# Minibinder interface with a Champsocephalus BEN domain protein

## The starting design and how it sits

The target is a BEN domain-containing protein from Champsocephalus, and the sequence used may be a single domain of it.

Target sequence: MCNGQTITSLEASVSHLAAGEKDLLEVVKILALKVFSTDELRTHSLTGKKTCKVTPGDPRPALDQARFQQLEQQVRKKCGVSHSTFMGKVQNLQKAMRKKSASE

Starting binder, 72 residues: SPGEAKRKLRKLLDKVKSKLSEDDFKEFEKENGDALAYVEILLNGDADEDDYKSAYKVLQIFYEEFLAKKNQ

In silico complex, binder last:
């Protein structure tokens, strides 16, 4: 049950949250954690674009792009935010997850 | 304050654990394991106030969804 989400299921998960930016963080977190596992979010890049940091010996694969586009569509439909605002929120979520695992 | 928001998040997690039976919490954990893992990451580190507040609301929503399903 954890590995697949329908558009209807995703819309239902945030249907009671405010549209616009008021509940943006909640919408992003709820939907990202329903679409992707915590492990996927920690270990993958969002789009596979080159970054200034490259993990030696094991480059990060991109998240499944079909699911990622679905996530973006639902967040932006609900919250009315730009692509760059959406990307920034997901990147901050990834950073929070990675920072804890790297805090040794 | 981040510290107050963190304490509220921990209190909600503790409430979820205490209000559910062992079997129900295992089921909750099975269904919402990624959300619980994220909450634990935040509680074991330092995050800003908004991260703790949003995680609180997220956990509350998942808990309420679980209760609604169990009460059917």
């Amino acid at each position: 049950m954890c590995n697949g989400q329908t558009i209807t299921s995703l819309e239902a998960s945030v249907s009671h949250l405010a549209a616009g930016e008021k509940d943006l963080l909640e919408v992003v977190k709820i939907l990202a954690l329903k679409v992707f596992s915590t492990d996927e979010l920690r270990t993958h890049s969002l789009t596979g674009k080159k970054t200034c940091k490259v993990t030696p010996g094991d480059p990060r694969p991109a998240l499944d792009q079909a699911r990622f586009q679905q996530l973006e569509q639902q967040v932006r439909k609900k919250c009315g935010v730009s692509h760059s605002t959406f990307m920034g929120k997901v990147q901050n979520l990834q950073k929070a997850m990675r920072k804890k695992s790297a805090s040794e | 304050s981040p510290g107050e928001a963190k304490r509220k998040l921990r209190k909600l997690l503790d409430k979820v654990k205490s209000k559910l039976s062992e079997d129900d919490f295992k089921e909750f954990e099975k269904e919402n394991g990624d959300a619980l893992a994220y909450v634990e990451i935040l509680l074991n580190g330092d995050a800003d106030e908004d991260d703790y507040k949003s995680a609180y609301k997220v956990l509350q929503i998942f808990y309420e969804e679980f209760l609604a399903k169990k009460n059917q």

All structures and binding changes here are computational predictions, not observations.

The binder meets the target with helices 2 and 3. On helix 2, D34 lies against target S37 and T38, while Y38 rests on target L33, L93 and M97 and hydrogen-bonds to K29. On helix 3, D51 and S54 also engage target K29, and V58, I61 and F62 gather around target I30. Binder K57 and E65 form salt bridges with target D23 and K34, respectively.

Edits always refer to the binder. Each trial is compared with the baseline, the best design up to that point.

## The helix 3 face and its neighbours

Trial 1 is N44E/K57H, and predicted affinity goes sharply down. N44, on helix 2, has no lasting target contact, whereas K57 pairs with target D23 and lies against E26. The variant has no reliable pose. Histidine is shorter than lysine and mostly neutral, so it may suit this acidic patch poorly, but the two edits cannot be separated here.

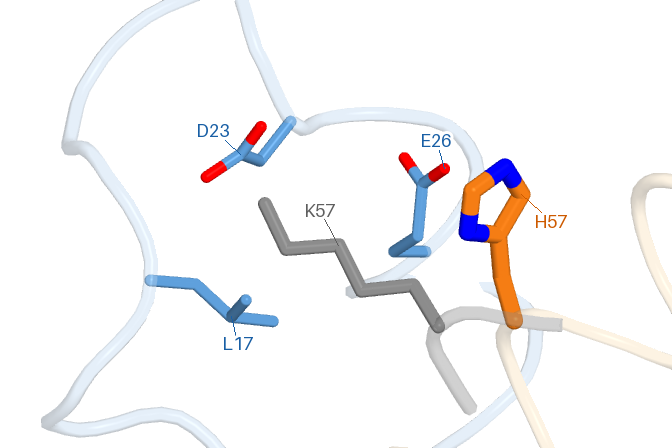
K57H near target L17, D23 and E26, with the old side chain gray, the new one orange and target residues blue. The close-ups each come from a single predicted structure, whose polar contacts are dashed; the text goes by what most predictions agree on, which may be fewer bonds.

In trial 2, K53R is likely a wash. The helix 3 lysine only grazes target E26, and arginine makes no persistent contact. Both are positive, and the position appears too peripheral for their shapes to matter.

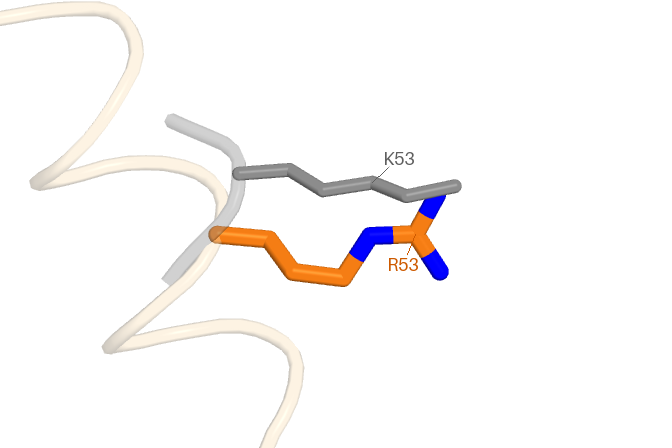
K53R, with no target residue close enough to draw.

Trial 3 is K57F, which on this prediction would make binding much weaker. A rigid, uncharged ring replaces the lysine beside target D23 and E26, and the complex cannot be placed with confidence. An edit at 57 is therefore enough to upset the model, probably because acidic neighbours favor a flexible, positive side chain.

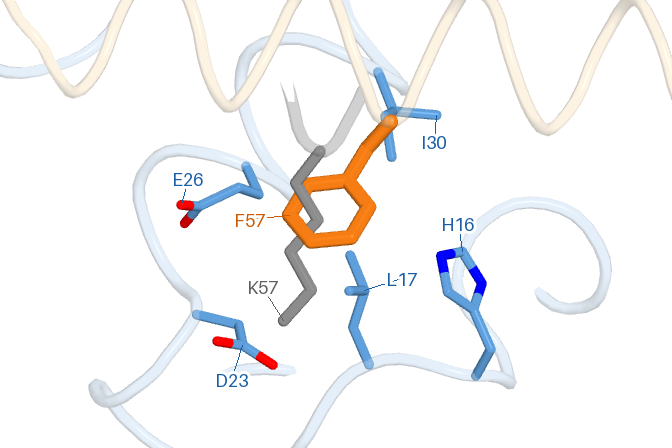
K57F among target H16, L17, D23, E26 and I30.

In trial 4, the F62L variant shows better predicted binding and becomes the baseline. Phenylalanine touches target I30 and K34, while leucine keeps only I30. Elsewhere, binder D34 gains target L33, I61 reaches E26, and S54 trades packing on E26 for a hydrogen bond. The salt bridges from binder D51 to K29 and from E65 to K34 are lost. The smaller hydrophobic side chain may let the helices settle into a better fit.

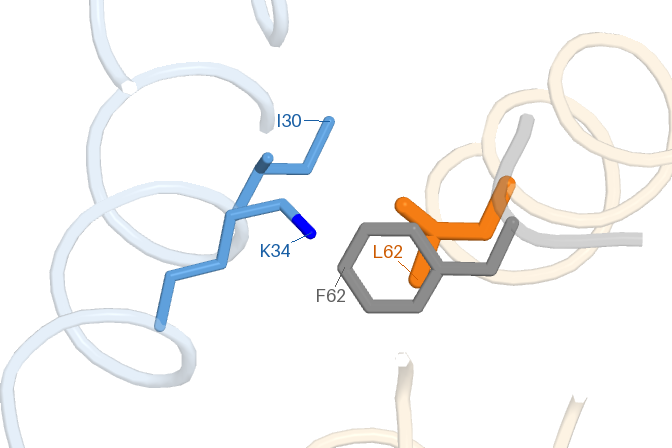
F62L beside target I30 and K34.

## Around target K99 and K29

Trial 5 is D48Q, and predicted affinity stays about flat. D48, in a binder loop, forms a salt bridge with target K99, which the neutral glutamine only brushes. This charge pair seems to add little, as is common where water competes for the charges.

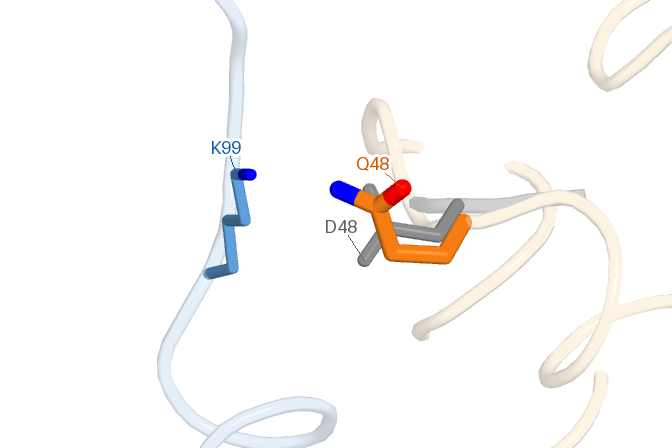
D48Q next to target K99.

In trial 6, A35W/Y38W is likely a major setback. On helix 2, A35 is just within reach of target L33, and Y38 fits among K29, L33, L93 and M97. With both tryptophans, no dependable pose emerges. Crowding is plausible, as is the loss of the tyrosine hydroxyl, but neither edit is tested alone.

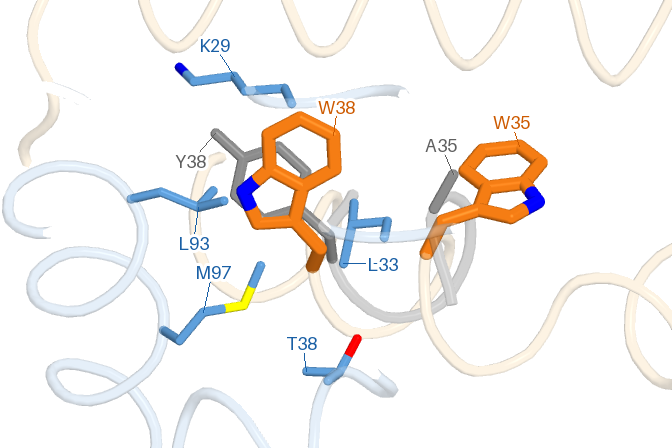
Y38W and A35W with target K29, L33, T38, L93 and M97.

Trial 7 is A55E, which is expected to make binding weaker. The helix 3 alanine hardly meets target K29, while glutamate forms a salt bridge with it. Binder Y38 gains target A96, I41 gains K100, and the D51 backbone bonds to K29. However, Y38 loses its hydrogen bond to K29, and both S54 and I61 lose contact with E26. The new charge pair may come at the cost of a better surrounding arrangement.

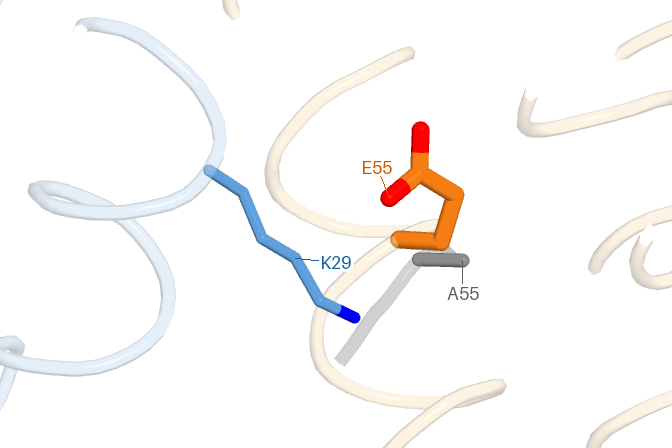
A55E beside target K29.

## The target 33–38 segment and the I30 patch

In trial 8, the D34M/I61E variant shows far poorer predicted binding. D34 lies against target L33, S37 and T38 and hydrogen-bonds to the T38 backbone, which a methionine side chain is ill suited to do. I61 covers target L17, E26 and I30, where glutamate would put a charge beside hydrophobic groups and another acid. The pose becomes uncertain, and either edit could be responsible.

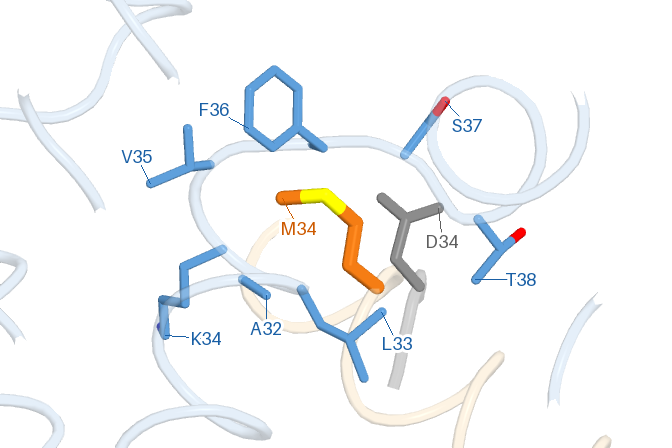
D34M against the target segment from A32 to T38.

Trial 9 is A37N/I61E, and predicted affinity falls steeply. A37, on helix 2, sits against target T38, and asparagine needs more room there. Again there is no trustworthy pose. I61E is common to this trial and the previous one, which casts suspicion on a charge near target L17 and I30 without isolating it.

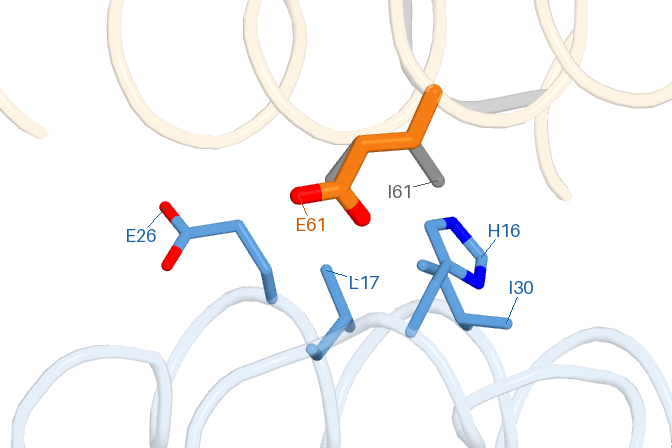
I61E laid onto the earlier design's pose, with target H16, L17, E26 and I30.

In trial 10, A55Q/V58W is likely a large step back. A55 skims target K29, while V58 nestles against E26, K29 and I30. The model finds no convincing placement for the variant. Tryptophan may be too large for the space valine fills, although the glutamine could also contribute.

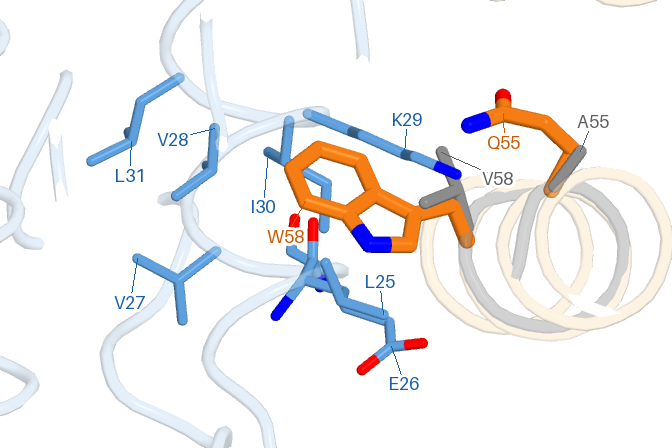
V58W and A55Q laid onto the earlier design's pose, with target L25 through L31.

Trial 11 is D34N/D51E, which on this prediction would make binding stronger, and it joins F62L in the baseline. N34 still touches target L33 and S37, but hydrogen-bonds to the backbone of L33 and F36 instead of T38. Unlike aspartate, its amide can donate to backbone carbonyls. D51 only skirts target K29 and A96, whereas the longer E51 forms a salt bridge with K29 and packs against A96. Binder S54 stops packing on K29. Both edits make chemical sense, and their shares of the gain are unknown.

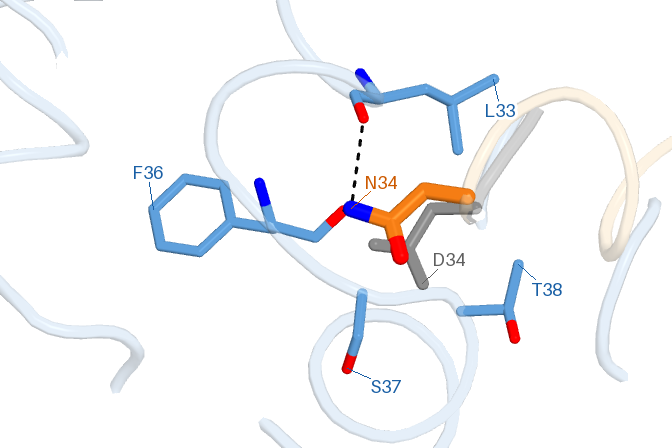
D34N with target L33, F36, S37 and T38.

## The outer surface and the acidic rim

In trial 12, the K8R/E64D variant shows essentially unchanged predicted binding. Neither position 8 on helix 1 nor position 64 on helix 3 holds a target contact, before or after. Both edits also preserve charge.

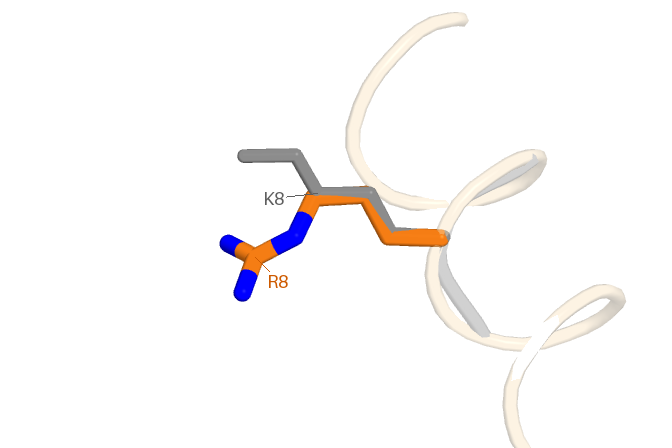
K8R, with no target residue near enough to be drawn.

Trial 13 is K57R, and predicted affinity holds about level. In this baseline K57 simply lies against target E26. Arginine keeps that contact and adds a salt bridge to E26, while binder D48 pairs with target K99. The extra bridges bring no clear gain, but the result fits a preference for a long, positive side chain at 57.

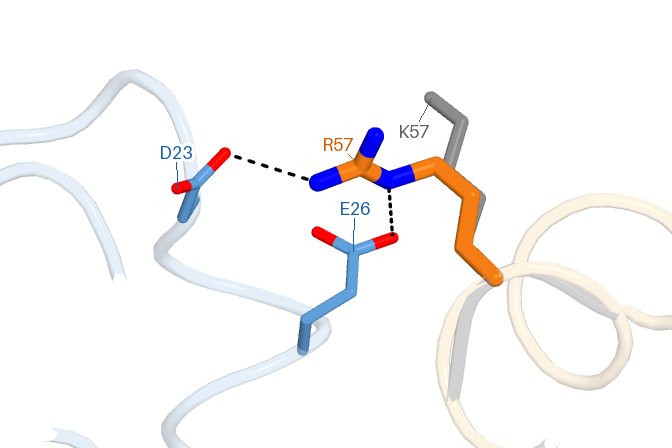
K57R beside target D23 and E26.

In trial 14, A35R/K57R is likely a severe setback. A35 now packs against target L33 and K57 against E26, and the variant has no reliable pose. Because K57R alone is tolerated on the same baseline, A35R is the probable cause. A long, charged side chain seems a poor fit where a methyl group meets a leucine.

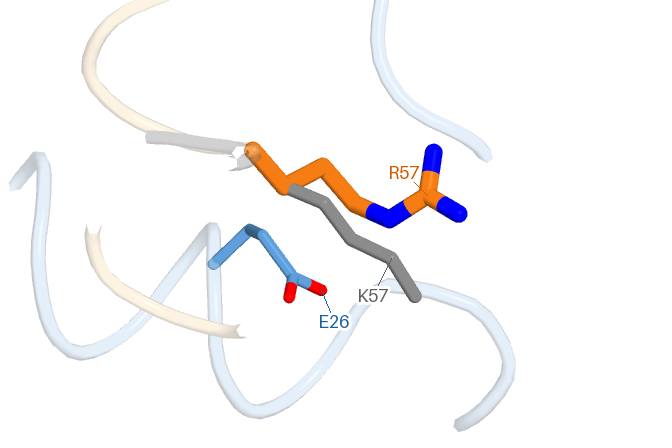
K57R laid onto the earlier design's pose, with target E26.

## The centre and flanks of the contact face

Trial 15 is Y38R, which is expected to make binding much weaker. Tyrosine spreads its ring over target L33, L93 and M97 and offers its hydroxyl to K29. With arginine, the placement is no longer credible. It would bring a positive charge onto a hydrophobic patch and next to a lysine, which probably explains the loss.

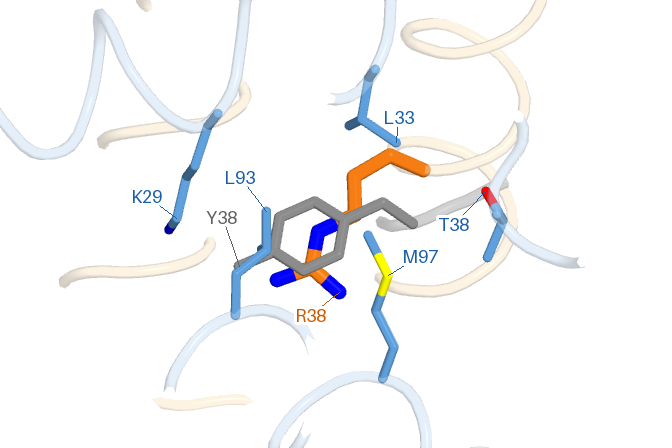
Y38R among target K29, L33, T38, L93 and M97.

In trial 16, the S54V variant shows about the same predicted binding. Serine hydrogen-bonds to target E26 and K29, while valine packs against L25 and K29. Binder K57 gains a salt bridge with E26, and Y38 loses its hydrogen bond to K29. Nonpolar contact appears to compensate for the lost polar bonds.

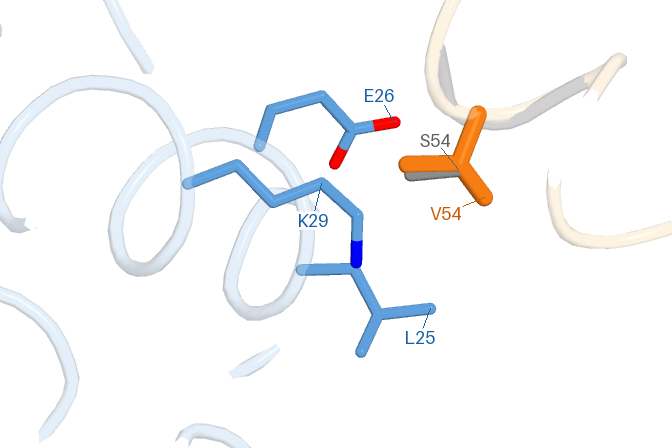
S54V with target L25, E26 and K29.

Trial 17 is A37S, and predicted affinity is roughly flat. Serine keeps alanine's contact with target T38 and adds a hydrogen bond to it. That bond may do little more than replace one to water.

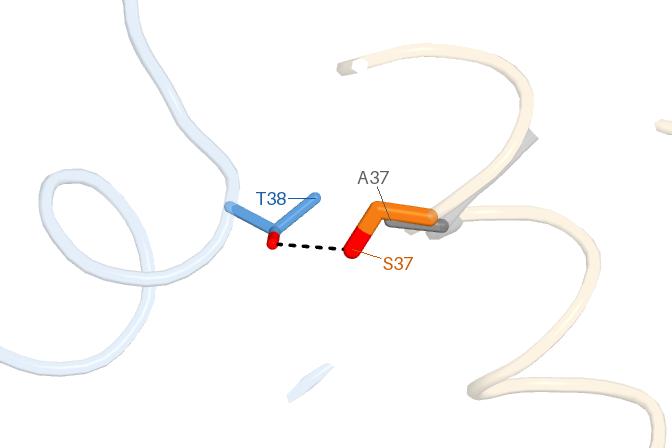
A37S next to target T38.

In trial 18, K30R is likely a wash. This helix 2 position has no sustained target contact with either residue, and its charge stays the same.

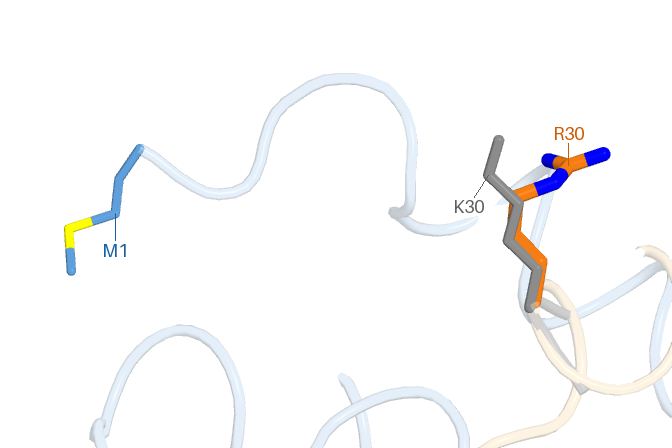
K30R, with target M1 drawn.

## What the target wants from a binder

The best design is the trial 11 baseline, carrying D34N/D51E/F62L. It has a confidently modelled interface and is predicted to bind far better than the start.

Final binder: SPGEAKRKLRKLLDKVKSKLSEDDFKEFEKENGNALAYVEILLNGDADEDEYKSAYKVLQILYEEFLAKKNQ

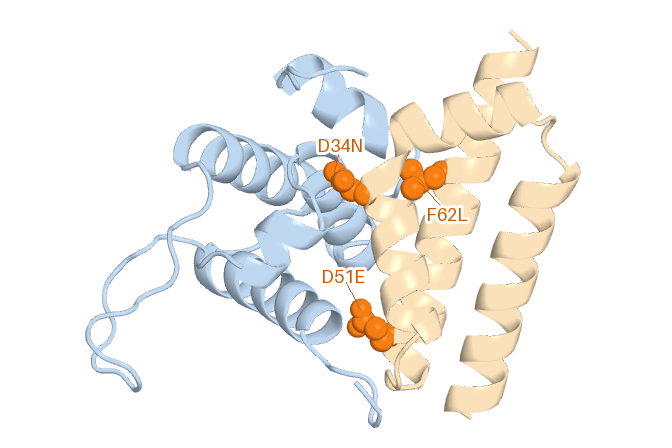
The whole final complex, with the target pale blue, the binder pale orange and side chains that differ from the start as orange spheres.

The predictions favor compact hydrophobic side chains around target I30, supplied by binder V58, I61 and L62, with leucine preferred to phenylalanine at 62. On helix 2 they favor keeping Y38 over target L33, L93 and M97, with a small residue at 35 beside it.

At the polar sites, they favor N34 against the target backbone together with E51 reaching target K29, a gain seen only as a pair. Position 57 suits lysine or arginine beside the target's acidic patch. Position 54 accepts serine or valine, and 37 accepts alanine or serine.

The predictions argue against phenylalanine at 57, arginine at 38 and glutamate at 55, and probably arginine at 35. Tryptophan at 35, 38 or 58, histidine at 57 and glutamate at 61 are also suspect, though each appears only in double edits. An added salt bridge or hydrogen bond does not reliably improve predicted binding, so each needs to be judged by its effect on the surrounding fit.